Q: The starting design is a nanobody against a polymerase nucleotidyl transferase domain-containing protein from Pseudomonadota. How does it sit?

Target: MVVHVQNRASNRVPGIDPATRESVRRFLERIGADFPVAKAILYGSRARGDHGQDSDADLAVVLDAPQGRLHPTMRAMAGIAYDVFRETGILLSPLPVWRDQWAHPERHANPSLLDNIRRDGLEI

Starting design: EVQLVESGGGLVQPGGSLRLSCAASGFTFSSYYMAWYRQAPGKGRELVAGIDTDGKTFYADSVKGRFTISRDNAKNTLYLQMNSLRPEDTAVYYCAAINFSIDAAQFLYHWGQGTLVTVSS

Modelled complex:
Amino acid sequence: MVVHVQNRASNRVPGIDPATRESVRRFLERIGADFPVAKAILYGSRARGDHGQDSDADLAVVLDAPQGRLHPTMRAMAGIAYDVFRETGILLSPLPVWRDQWAHPERHANPSLLDNIRRDGLEI
Amino acid sequence: EVQLVESGGGLVQPGGSLRLSCAASGFTFSSYYMAWYRQAPGKGRELVAGIDTDGKTFYADSVKGRFTISRDNAKNTLYLQMNSLRPEDTAVYYCAAINFSIDAAQFLYHWGQGTLVTVSS
Repeated sequence: MVVHVQNRASNRVPGIDPATRESVRRFLERIGADFPVAKAILYGSRARGDHGQDSDADLAVVLDAPQGRLHPTMRAMAGIAYDVFRETGILLSPLPVWRDQWAHPERHANPSLLDNIRRDGLEI
Repeated sequence: EVQLVESGGGLVQPGGSLRLSCAASGFTFSSYYMAWYRQAPGKGRELVAGIDTDGKTFYADSVKGRFTISRDNAKNTLYLQMNSLRPEDTAVYYCAAINFSIDAAQFLYHWGQGTLVTVSS
């Protein structure tokens, strides 16, 4: 299933520059060919309107699927993020989050991270 | 200890040329993606040009045809030839070494201190 996730917040939120928006668009388009993306959420320093030294953009990728294998999924997404970086100059740091983890953050290895993403993240 | 030392910045008139160099030490230079970033006042750092370990290059649209990135792995040195310079190229230019650990899905950056390029009459 290919899902192109778009929301109004990504076009109007302070701290999201055009290069980051284009990088996320390219990334989601490509991973959508292989992954059932339900939504994507920018978090971390770039979502906060950054004063930090973070050179990459943290992106949670919620997958409409039962929990898969974390390491192979992260490797596949990281490879695509690298290809996008070579085109746009913005390096994405993707975090796959499966349906049950998103619905039940307490079951995740880092529940507070998922809670923070839900509260403070910028859905794209 | 990783060190990246930029040189070659300065004041130049519009239409002029500069060649930046970045001397690298403390890591296996040939194993890293090497890049030039720039930061104009009040703006974030942007990738200007990159060169991968296999020699493939990237250029921002704003510099294509004017700038040429190259690397000399024998000398552990990264170069940026900047031609047809414009006032909007004025920025601090940073050398960066980037290692992407696919297994850890992490990007590891090393930065130089920067060299100032000013394009003005």

A: With each chain numbered sequentially, not by an antibody scheme, the binder's Y33, L47 and I98 gather around target F85. In CDR2, D52 hydrogen-bonds to target Y82 and forms a salt bridge with target R86. CDR3 lies across the target's helical M74, A78 and Y82 and its strand residue L91. The structures and binding effects described here, however plausible, are computed rather than measured.

Q: The first design combines D54R and A105E. Binder D54 in CDR2 has no steady contact, while A105 in CDR3 rests on target M74. Is the pair harmful or helpful?

A: Very harmful, apparently, and no reliable pose is predicted. Glutamate may be ill suited to the hydrophobic surface around target M74, but either replacement could be responsible. The start remains the running best.

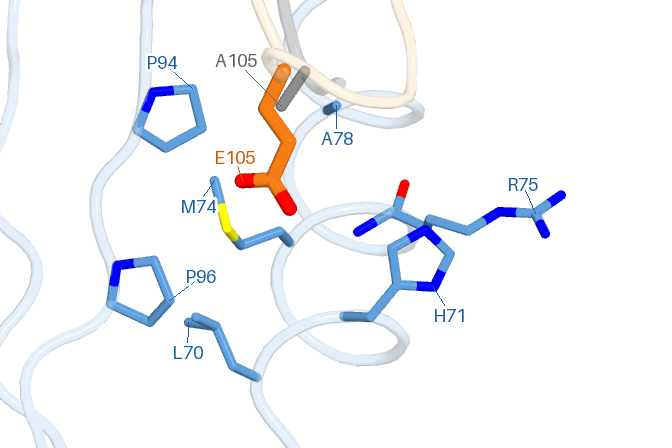
A105E is laid onto the earlier pose, with the old side chain gray, the new one orange and target residues, including M74, R75 and P94, blue. The close-ups each come from a single predicted structure, whose polar contacts are dashed; the discussion ignores those that don't recur across predictions.

Q: Binder I102 in CDR3 only grazes target R75. How would you characterise the impact of I102P on the bound state?

A: The modelled bound state is greatly destabilised, with no convincing pose, so the start stays. That faint contact hardly explains it; proline may restrict the shape of the loop.

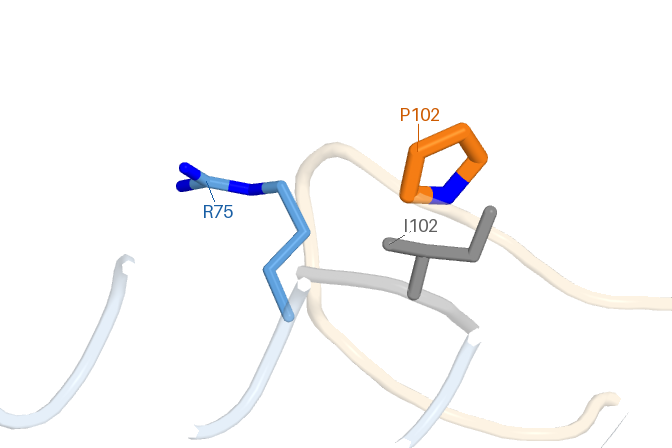
I102P is shown beside target R75.

Q: Binder Y109 in CDR3 lies against target S55 and L91. Does the binder bind the target better with Y109R?

A: Yes, it is predicted to bind better, and this becomes the running best. Arginine keeps the contact with target L91, forms a salt bridge with target D56 and hydrogen-bonds to the backbone of target D54. Elsewhere, binder Q106 gains a hydrogen bond to target D58. A positive charge probably suits this acidic patch.

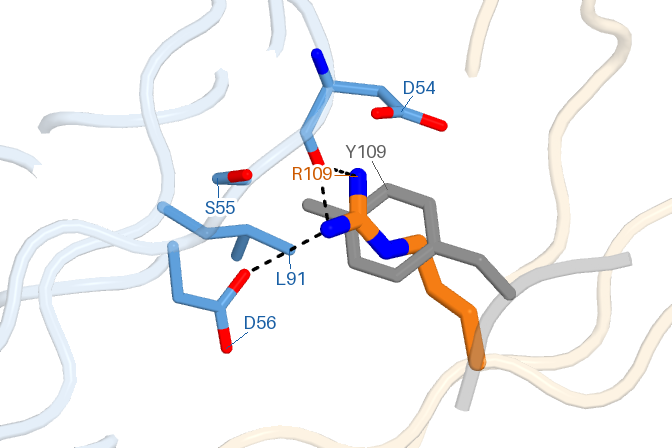
Y109R is shown with target D54, S55, D56 and L91.

Q: Binder F58 in CDR2 now rests on target F85 and R86, and R109 pairs with target D56. Describe the change in predicted affinity resulting from F58K with R109Y.

A: Predicted affinity falls steeply, no clear pose emerges, and neither replacement is kept. Tyrosine gives up the salt bridge, while lysine may be repelled by target R86.

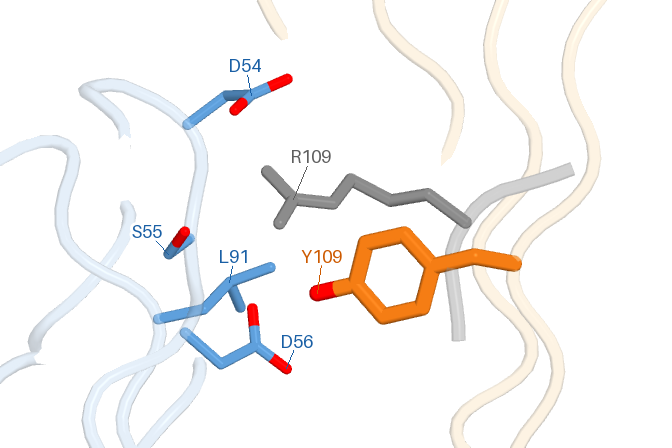
R109Y is laid onto the earlier pose near target D54, S55, D56 and L91.

Q: Binder F100 in CDR3 touches target M74, A78 and P94, while R109 holds the acidic patch. Say what F100Y with R109P does to the interaction with the target.

A: It greatly loosens the predicted interaction, so the running best stands. The pose shifts: Y100 meets target Y82 and hydrogen-bonds to the backbone of target A78, while P109 merely brushes target D54. Losing the arginine is a plausible cause, though the effects cannot be separated.

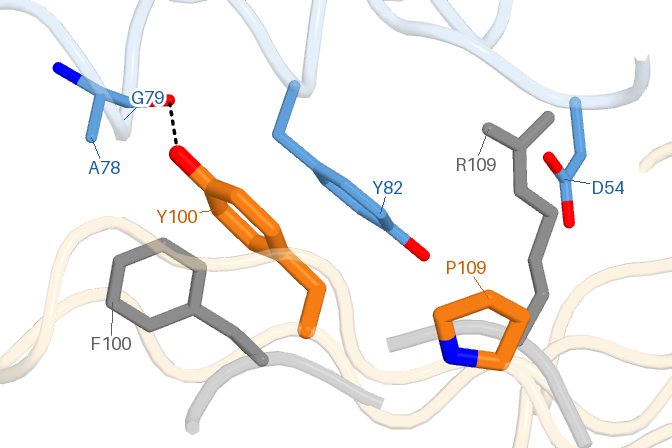
F100Y and R109P are shown near target D54, A78 and Y82, with the old binder laid onto the new pose.

Q: Binder F107 in CDR3 nestles among target A78, A81, L91 and L92, with a backbone hydrogen bond to target S93. F100 also touches target A78. Is F107Q with F100Y harmful or helpful?

A: Strongly harmful, by prediction, and both are dropped. There is no trustworthy pose to inspect, but glutamine would probably fill that largely hydrophobic site poorly. The tyrosine may contribute too.

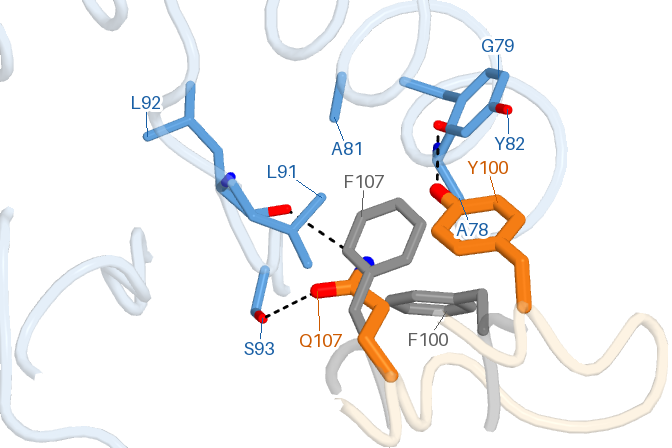
F107Q and F100Y are shown with target A78, A81, Y82, L91 and S93.

Q: Binder Q106 in CDR3 hydrogen-bonds to target D58 and touches target S93, while binder F58 covers target F85 and R86. What is the impact of F58Q with Q106E on the bound state?

A: The computed bound state is severely destabilised, its pose uncertain, and neither is retained. Glutamate could repel target D58, and glutamine gives up an aromatic contact with the helix.

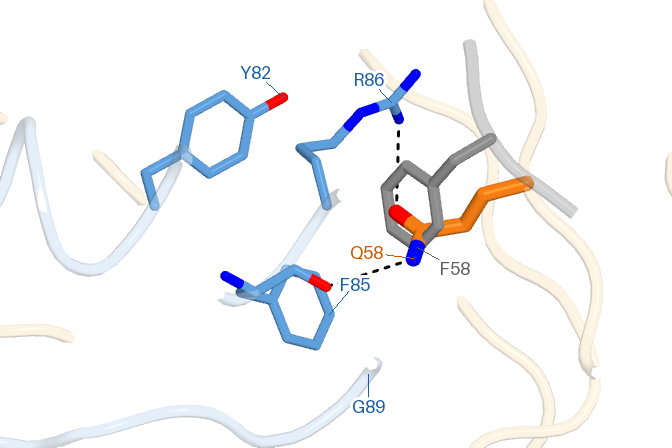
F58Q is shown with target Y82, F85, R86 and G89.

Q: Binder A105 lightly touches target M74 and S93 to L95, and F107 sits between the target's helix and strand. Does the binder bind better with A105D and F107H?

A: No, predicted binding is far worse, with no settled pose, and the running best is unchanged. Both replacements bring polar groups to mostly nonpolar surroundings, where shedding water may be costly.

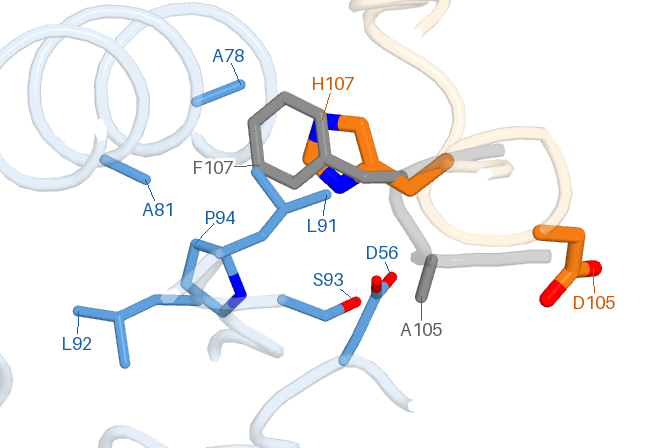
F107H and A105D are shown with target A78, A81, L91, S93 and P94.

Q: F107N alone replaces the ring lying against target A78, A81, L91 and L92. Describe the change in predicted affinity.

A: Predicted affinity falls sharply, and phenylalanine stays. No dependable pose remains, and here the loss belongs to this one position. Asparagine is probably too small and polar for the site.

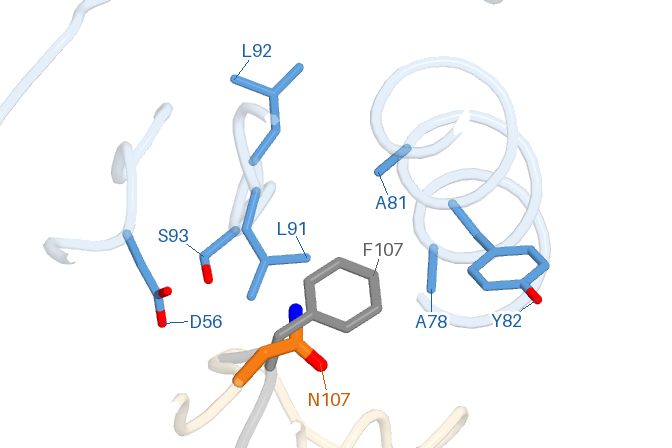
F107N is shown among target A78, A81, Y82, L91 and L92.

Q: Binder Y33 in CDR1 leans on target Y82, and K56 in CDR2 sits near the similarly charged target R86. Say what Y33N with K56S does to the interaction.

A: It tightens the modelled interaction, and both join R109 in the running best. N33 touches target Y82 and hydrogen-bonds to it, while S56 only skims target R86. Binder D52 regains its starting bonds to those two residues, though F100 loses some packing. Less repulsion and a better polar fit may both help.

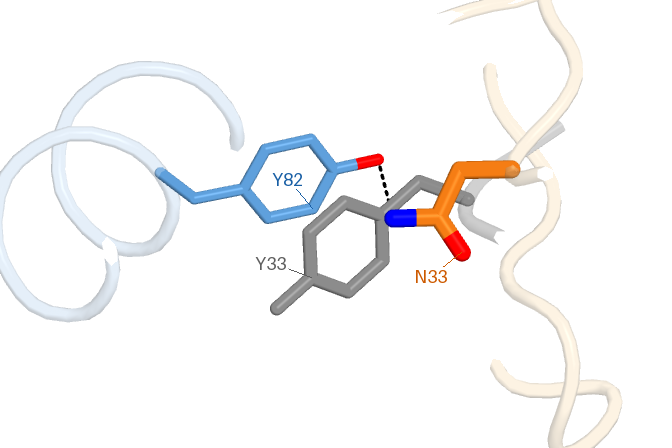
Y33N is shown beside target Y82.

Q: Binder N33 now bonds to target Y82, and R109 to target D54 and D56. Is N33F with R109K harmful or helpful?

A: Very harmful, the prediction suggests, and neither is kept. The pose is unresolved, but phenylalanine cannot make asparagine's side-chain hydrogen bond, and lysine may not reproduce arginine's bonding geometry despite its charge.

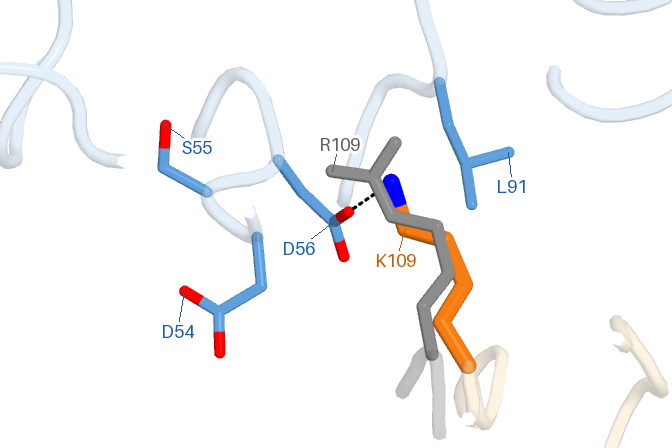
R109K is shown with target D54, S55, D56 and L91.

Q: Binder N33 and D52 both hydrogen-bond to target Y82, and D52 also pairs with target R86. How would you characterise the impact of N33Y with D52A on the bound state?

A: The predicted bound state is heavily destabilised, without a credible pose, so both are discarded. Earlier designs accommodate Y33, which makes the loss of aspartate the likelier cause, though it is not isolated.

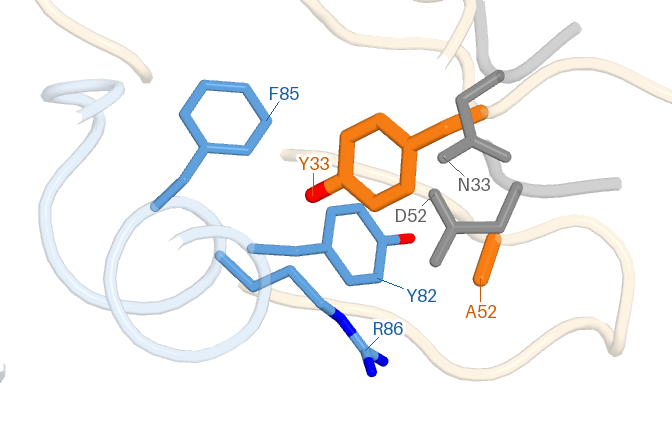
N33Y and D52A are shown with target Y82, F85 and R86.

Q: Binder S56 just reaches target R86, and Q106 contacts target D58 and S93. Does the binder bind better with S56Q and Q106R?

A: Yes, better in the prediction, and both enter the running best. Q56 still hardly touches target R86, whereas R106 forms salt bridges with target D54 and D58. Binder W111 gains contact with target Q53, although binder R45 loses its salt bridge to target D54 and D52 its hydrogen bond to target Y82. The contacts point to charge pairing by R106, but Q56 may share the credit.

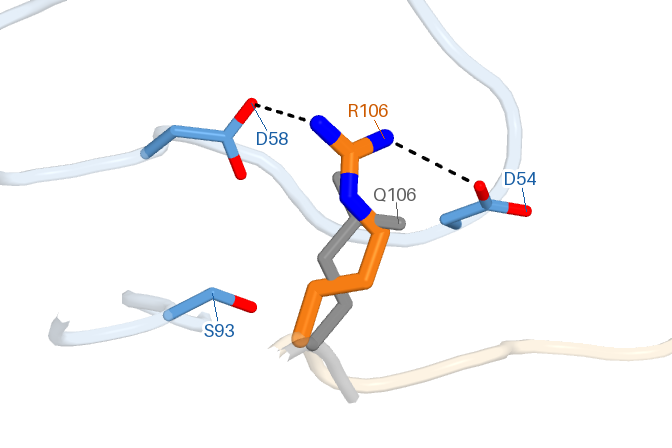
Q106R is shown with target D54, D58 and S93.

Q: In CDR3, I98 rests on target F85, and I102 now lies against target H71, M74 and R75. Describe the change in predicted affinity from I98S with I102V.

A: Predicted affinity falls a long way, and both isoleucines stay. The pose shifts, neither new residue keeps a steady contact, and binder R106 and R109 lose bonds to target D54. The larger side chains probably help seat the loop.

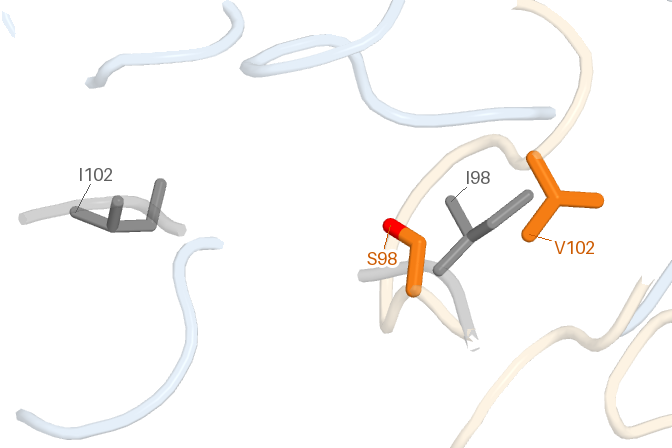
I102V and I98S are shown with the old binder laid onto the new pose and no target residue near enough to draw.

Q: Binder F107 now contacts target A78, Y82 and L91 to S93. Say what F107V does to the interaction.

A: It greatly loosens the predicted interaction and is not kept. Valine retains the backbone hydrogen bond to target S93 but packs only against target L91, and binder R106 and R109 again lose bonds to target D54. Hydrophobicity alone seems insufficient without the ring's size and shape.

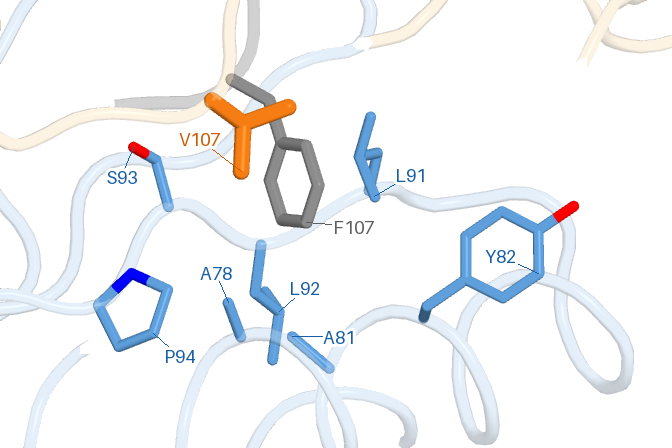
F107V is shown among target A78, Y82, L91, L92 and S93.

Q: Which design is best overall?

A: The one carrying Y33N, K56Q, Q106R and Y109R relative to the start. It is predicted to bind far better than the start, with a confidently modelled interface.

Final design: EVQLVESGGGLVQPGGSLRLSCAASGFTFSSYNMAWYRQAPGKGRELVAGIDTDGQTFYADSVKGRFTISRDNAKNTLYLQMNSLRPEDTAVYYCAAINFSIDAARFLRHWGQGTLVTVSS

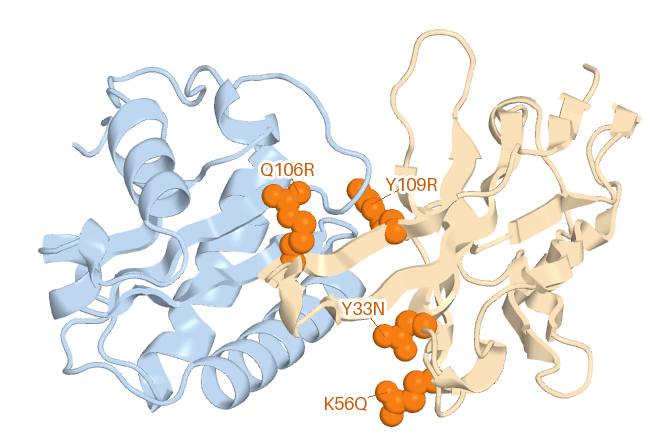
The final complex shows the target in pale blue and the binder in pale orange, with side chains that differ from the start as orange spheres.

Q: What does this target want from a binder?

A: The predictions favor arginines at binder positions 106 and 109, facing the target's acidic D54, D56 and D58, and phenylalanine at 107 between its helix and strand. They favor keeping the binder's hydrophobic L47, F58 and I98 around target F85, and F100 and I102 near target M74. Beside target Y82 and R86, the preferred binder has asparagine at 33, aspartate at 52 and a neutral residue at 56.

They argue most directly against smaller or polar side chains at binder position 107 and proline at 102. Less certainly, because those replacements come in pairs, they also disfavor acidic residues at 105 or 106, polar ones at 58 or 98, and lysine as a substitute for R109.